Client: Which surface of the target does this binder cover?

Consultant: The target is glutaredoxin, and the covered surface takes in a strand, a loop bearing phenylalanine and methionine, and nearby helix residues. All structures and binding effects here are computed predictions, not experimental measurements.

Client: The target sequence is: MDVMDRIRQQVEENPVVIFMKGTPQFPMCGFSSRAAEALKRCEREFAYVNVLADQEVFQNLPRFADWPTFPQVYIDGELVGGCDITLELFENGELKKMVDEAHTRRAS

The starting minibinder, 85 residues long, is: DNYDNMPVMVIFTFNFKDGSTRTIPVGMTMKIYKKYADKYAELSKYTENADEETFEKVLKELEELKKEDPKIVISVQKGGIGKVR

Computed backbone of the complex, before any changes:
Amino acid sequence: MDVMDRIRQQVEENPVVIFMKGTPQFPMCGFSSRAAEALKRCEREFAYVNVLADQEVFQNLPRFADWPTFPQVYIDGELVGGCDITLELFENGELKKMVDEAHTRRAS
Amino acid sequence: DNYDNMPVMVIFTFNFKDGSTRTIPVGMTMKIYKKYADKYAELSKYTENADEETFEKVLKELEELKKEDPKIVISVQKGGIGKVR
Repeated sequence: MDVMDRIRQQVEENPVVIFMKGTPQFPMCGFSSRAAEALKRCEREFAYVNVLADQEVFQNLPRFADWPTFPQVYIDGELVGGCDITLELFENGELKKMVDEAHTRRAS
Repeated sequence: DNYDNMPVMVIFTFNFKDGSTRTIPVGMTMKIYKKYADKYAELSKYTENADEETFEKVLKELEELKKEDPKIVISVQKGGIGKVR
């Protein structure tokens, strides 16, 4: 499967996806750690891709998203942002709302 | 020592004959990595042409290390994606 098709499948098949360095259980970068923690605090299931374990995704996600850095958070197949934007949305309550709505849409 | 507390991730990538892969990312501190570095090198020899028996053997051995050092964090990923529930 082409890497761009694989990335698209990952973001479309899951209500919430974070592409990060490390895992939520063991983050390898402070930015990734903070974004994953914000998602954990939304108290909903989310998917993760550890880009350190997938060099094709690591090399190609910036081009797929037109976004140069990690982490990258996707909700309902759309890029929400990196660490700073994700934290801002968490602090103002919008991240939780977006995550809840994504799960509700997928459950119906 | 800050160096000994640095995060380290050892990633075992198993290449199965059918072309599929599975990974076991193992998180630890540098201090723990130094303690088991030879063991990780030994286990890495089983990742090519893997089968279920070999995968389970490596996973079991890693779980035994976690019993001795509970700060070891073991994850298993299929198709490059994991989930937090």

What happens with proline 7 to lysine in the binder?

Consultant: Pro7, on the first strand, rests against target Phe26. The modelled interaction gets stronger, and this variant becomes the baseline for further substitutions. Lysine keeps that contact, reaches target Met28 and hydrogen-bonds to the backbone of target Pro27. Its long chain and polar tip probably let it do both jobs.

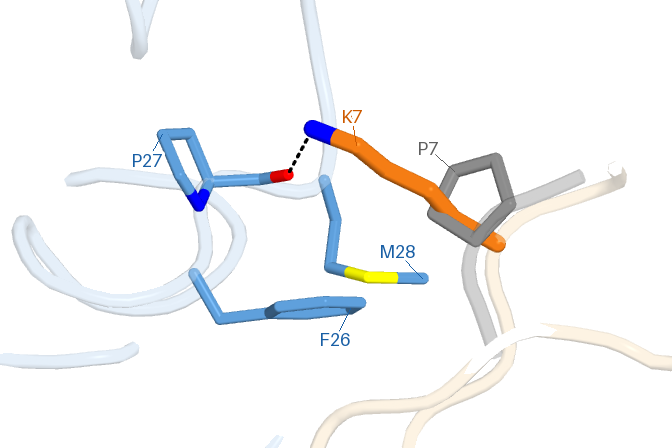
Proline 7 to lysine, with the old side chain gray, the new one orange, and target Phe26, Pro27 and Met28 blue. Each close-up shows one of several predicted models, with close polar atoms joined by dashes; the text follows the consensus of the predictions, so the two can differ.

Client: And valine 84 to leucine?

Consultant: Val84, on the fourth strand, touches target Pro24, Phe46 and Tyr48, with a backbone hydrogen bond to Phe46. The modelled interaction hardly changes, so valine stays. Leucine adds target Gln25 and Lys40, but the backbone pairing and packing common to both residues may matter more.

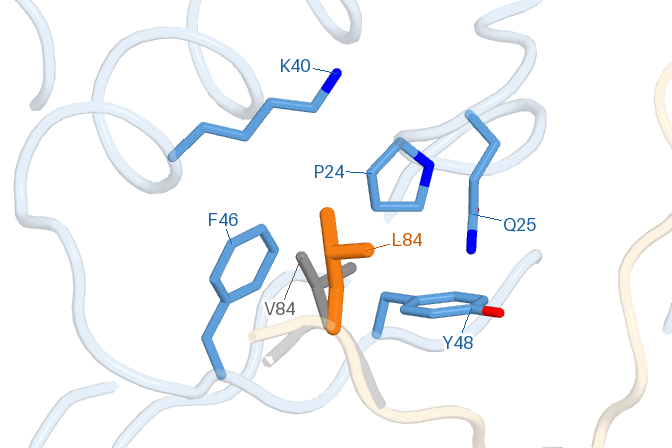
Valine 84 to leucine, beside target Pro24, Gln25, Lys40, Phe46 and Tyr48.

Client: What about the binder's methionine 28 to tyrosine?

Consultant: This second-strand residue only grazes target Phe26. Tyrosine makes the modelled interaction weaker and is dropped. No reliable bound arrangement emerges, so poor accommodation of the rigid ring is only a guess.

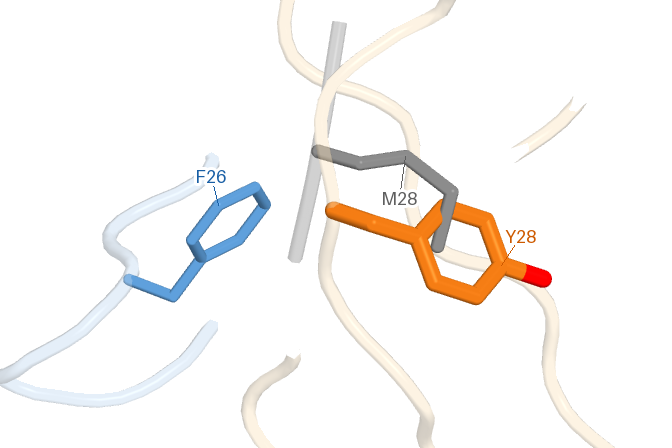
Binder methionine 28 to tyrosine, near target Phe26.

Client: How does glutamate 53 to lysine fare?

Consultant: Glu53, in the binder's second helix, has no lasting target contact. The modelled interaction stays about level, and glutamate remains. Lysine makes no steady contact either, which probably explains the indifference to charge, although binder Arg85 gains packing against target Glu45.

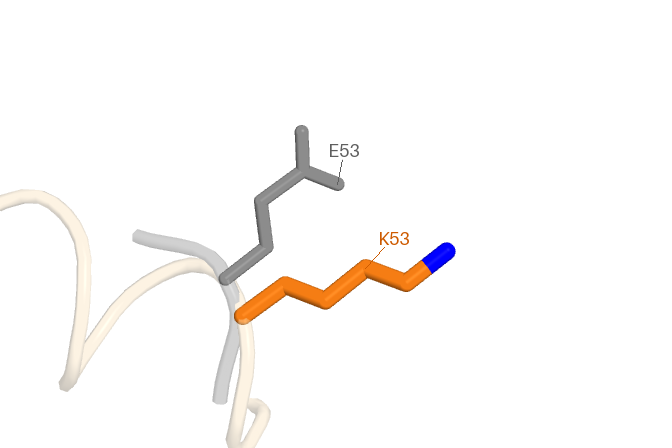
Glutamate 53 to lysine, with no target residue close enough to show.

Client: And isoleucine 11 to glutamate?

Consultant: Ile11, on the first strand, lies against target Leu52 and Ala53. The modelled interaction gets weaker, so isoleucine is kept. The variant cannot be placed with confidence; a charge plausibly suits this nonpolar patch poorly, since it gives up water without finding a partner.

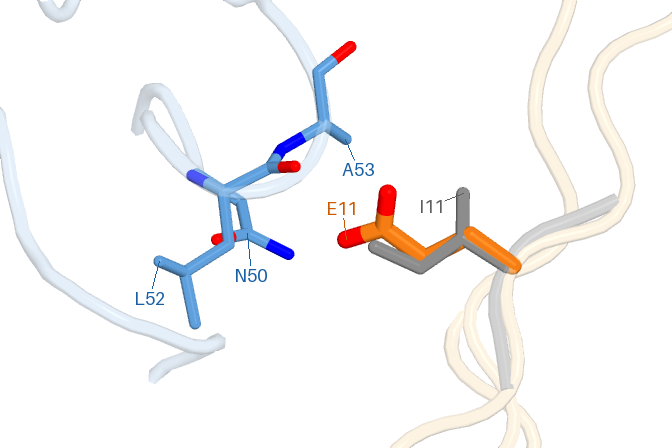
Isoleucine 11 to glutamate, laid onto the baseline's pose, near target Asn50, Leu52 and Ala53.

Client: What does glutamine 77 to methionine do?

Consultant: Gln77, on the third strand, contacts target Tyr48. The modelled interaction gets much stronger, and Met77 joins the baseline. It lies across target Tyr48, Val49 and Asn50, while binder Ile81 loses contact with that valine. The flexible methionine probably fits this stretch better than glutamine does.

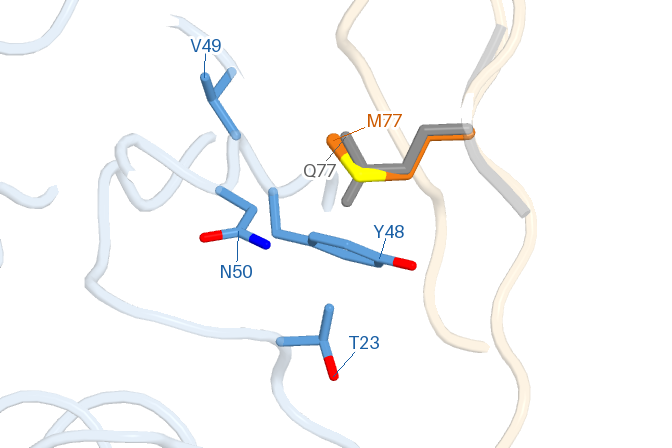
Glutamine 77 to methionine, with target Thr23, Tyr48, Val49 and Asn50.

Client: And serine 75 to glutamate?

Consultant: Ser75, also on the third strand, just brushes target Thr23, Gln25 and Tyr48. The result is a much weaker modelled interaction, so serine stays. Glutamate packs against the first two and hydrogen-bonds to the tyrosine. Elsewhere, binder Ile81 and Lys83 gain contacts, but binder Pro25 loses target Thr23 and binder Met77 loses target Val49. The larger side chain may crowd the site and displace its neighbours.

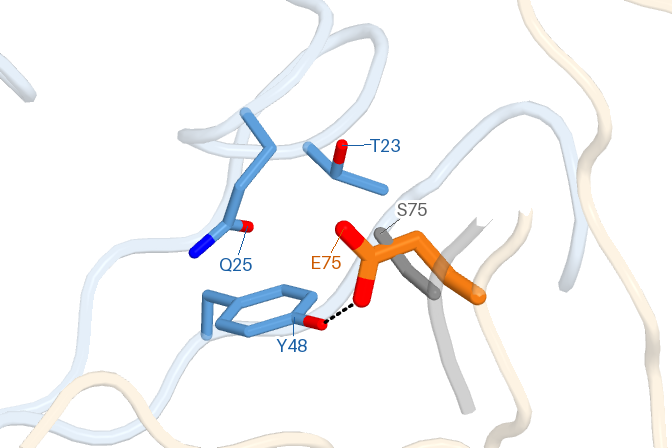
Serine 75 to glutamate, among target Thr23, Gln25 and Tyr48.

Client: What comes of proline 25 to serine?

Consultant: The binder's Pro25, on the second strand, leans on target Thr23. With serine the modelled interaction grows stronger, and the substitution is carried forward. Ser25 hydrogen-bonds to target Asn50, while binder Ser75 and Ile81 gain packing against target Thr23 and Gln10, respectively. The new bond may help, as may removing a proline, which generally fits strands poorly.

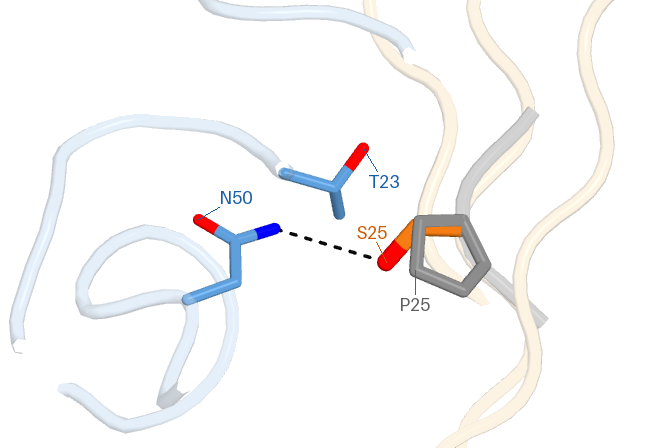
Proline 25 to serine, near target Thr23 and Asn50.

Client: And glycine 27 to leucine?

Consultant: Gly27, further along that strand, makes only glancing contact with target Phe26. The modelled interaction becomes far weaker, and glycine is retained. Leucine touches target Phe26 and Met28, but binder Met9 loses target Gly22 and Phe26, and binder Ile11 loses target Leu52. The added bulk seems to push the first strand off its contacts.

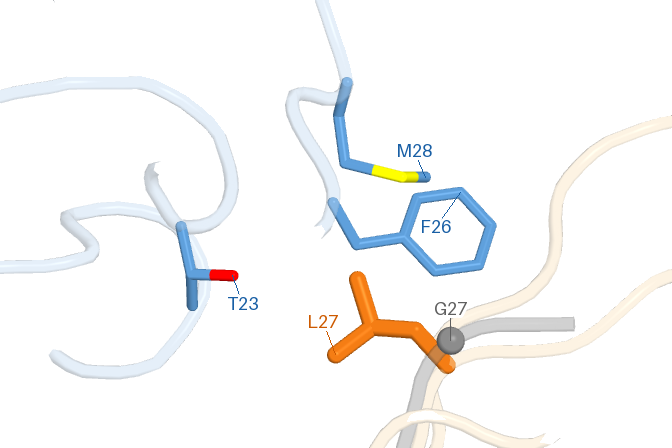
Glycine 27 to leucine, beside target Thr23, Phe26 and Met28.

Client: How about lysine 83 to isoleucine?

Consultant: Lys83, on the fourth strand, sits against target Ala47. There is little change in the modelled interaction, so the baseline stands. Isoleucine adds contact with target Glu45, and binder Ser75 gains a hydrogen bond to target Thr23, apparently without much net benefit.

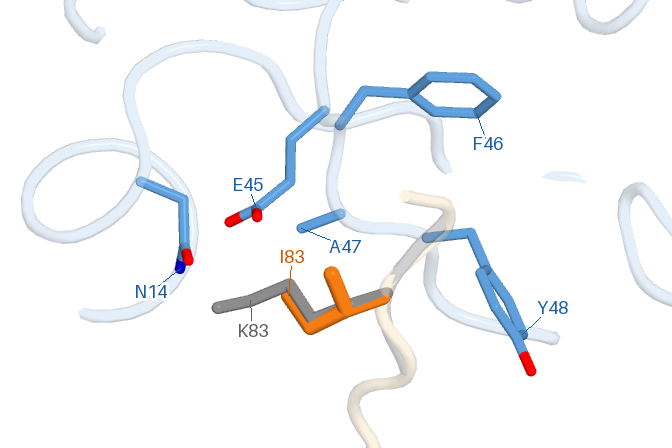
Lysine 83 to isoleucine, with target Glu45, Ala47 and their neighbours.

Client: What does serine 75 to glutamate do on the present baseline?

Consultant: Here Ser75 touches target Thr23 and hydrogen-bonds to target Gln25. Again the modelled interaction gets much weaker, and serine stays. Glutamate packs against both and bonds to target Tyr48, but binder Ser25 loses its bond to target Asn50. Crowding remains a likely cause.

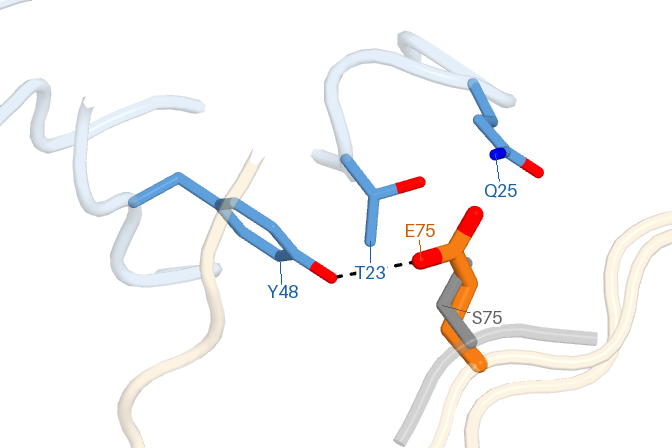
Serine 75 to glutamate, facing target Thr23, Gln25 and Tyr48.

Client: And glycine 79 to asparagine together with lysine 83 to isoleucine?

Consultant: Gly79, in a loop, skims target Gln10, and Lys83 touches target Ala47. The pair makes the modelled interaction stronger, and both enter the baseline. Asn79 still only skims that glutamine, while Ile83 adds target Glu45. Binder Ser75 gains a hydrogen bond to target Thr23, and binder Ile81 loses target Ala47. Since Ile83 alone makes little difference, Asn79 appears to contribute, by itself or in combination, but the contacts do not explain how.

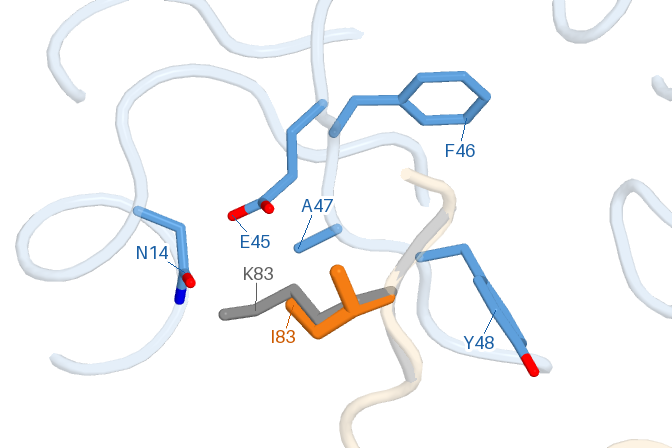
Lysine 83 to isoleucine in the paired variant, near target Glu45 and Ala47.

Client: What about isoleucine 83 to valine?

Consultant: Ile83 contacts target Glu45 and Ala47. The modelled interaction holds about steady, and isoleucine remains. The shorter valine keeps only the glutamate contact, suggesting that reaching the alanine matters little.

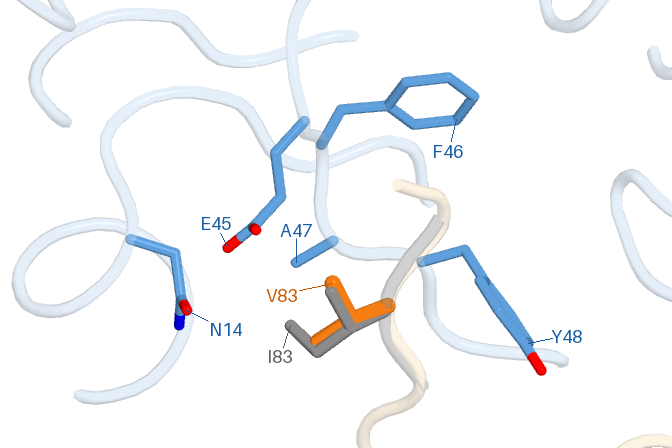
Isoleucine 83 to valine, with target Glu45, Ala47 and their neighbours.

Client: And methionine 6 to serine with methionine 77 to glutamate?

Consultant: Met6, in a binder loop, has no stable target contact, while Met77 lies on target Tyr48 and Asn50. The modelled interaction is essentially unchanged, and neither substitution is adopted. Ser6 also lacks steady contact. Glu77 packs against and hydrogen-bonds to target Tyr48, while binder Ser25 loses its bond to target Asn50. The new bond may offset the losses, though the two substitutions' effects cannot be separated.

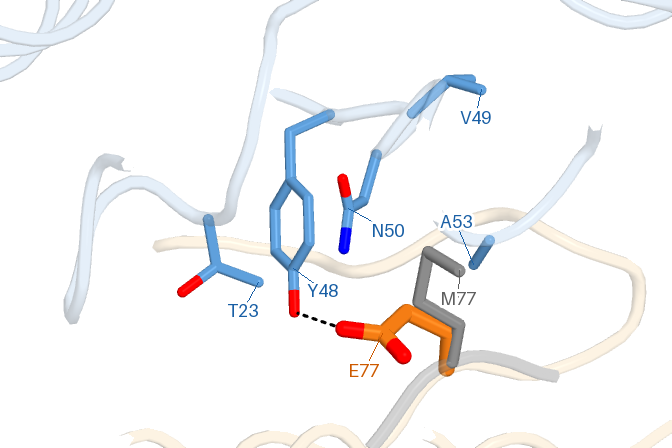
Methionine 77 to glutamate, near target Tyr48, Val49 and Asn50.

Client: How does valine 73 to serine turn out?

Consultant: Val73, on the third strand, meets target Gln25 and Phe26. Serine leaves the modelled interaction about the same, so valine stays. Ser73 keeps only the phenylalanine contact, and binder Ser75 loses its hydrogen bond to target Thr23. Neither lost contact seems essential.

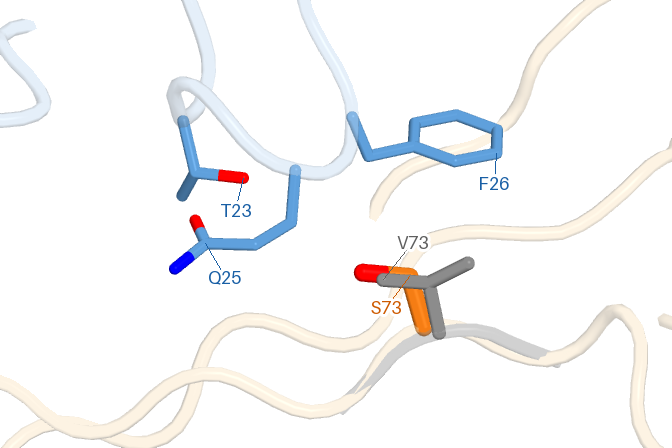
Valine 73 to serine, beside target Thr23, Gln25 and Phe26.

Client: And serine 75 to leucine?

Consultant: Ser75 hydrogen-bonds to target Thr23 and Gln25 and nestles against the threonine. The modelled interaction gets far weaker, and serine is kept. Leucine touches both residues but bonds to neither. With charged and nonpolar replacements both faring badly, this spot probably needs a small polar side chain.

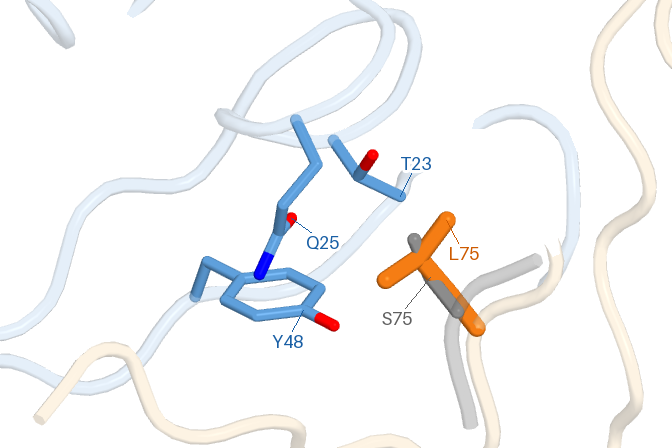
Serine 75 to leucine, among target Thr23, Gln25 and Tyr48.

Client: Which design comes out best overall?

Consultant: The one carrying Lys7, Ser25, Met77, Asn79 and Ile83. Its modelled interaction is much stronger than the starting design's, and its interface is predicted with confidence. Its sequence is: DNYDNMKVMVIFTFNFKDGSTRTISVGMTMKIYKKYADKYAELSKYTENADEETFEKVLKELEELKKEDPKIVISVMKNGIGIVR

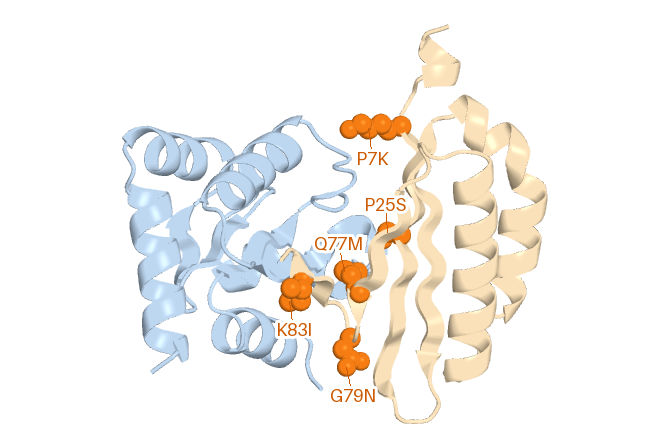
The whole final complex, with the target pale blue, the binder pale orange and side chains that differ from the start as orange spheres.

Client: So what does this target want from a binder?

Consultant: At the target's Phe26 loop, the predictions favor a long side chain with a hydrogen-bond donor at binder position 7, packing alongside binder Met9. They favor nonpolar Ile11 against target Leu52 and Ala53, and small hydrogen-bonding serines at binder positions 25 and 75. Over target Tyr48, methionine is much preferred to glutamine at binder position 77, though glutamate may be tolerated.

Along the target's strand, binder Gly82 and Val84 make backbone hydrogen bonds to target Tyr48 and Phe46, and binder Arg85 forms a salt bridge with target Glu45. In the binder, Asn79 with Ile83 is favored as a pair, while positions 53, 73, 83 and 84 tolerate the single substitutions tried.

The predictions disfavor bulk at binder positions 27 and 75, glutamate at 11 and tyrosine at 28. Extra contacts from one side chain can cost its neighbours theirs, so judge each substitution by the whole interface.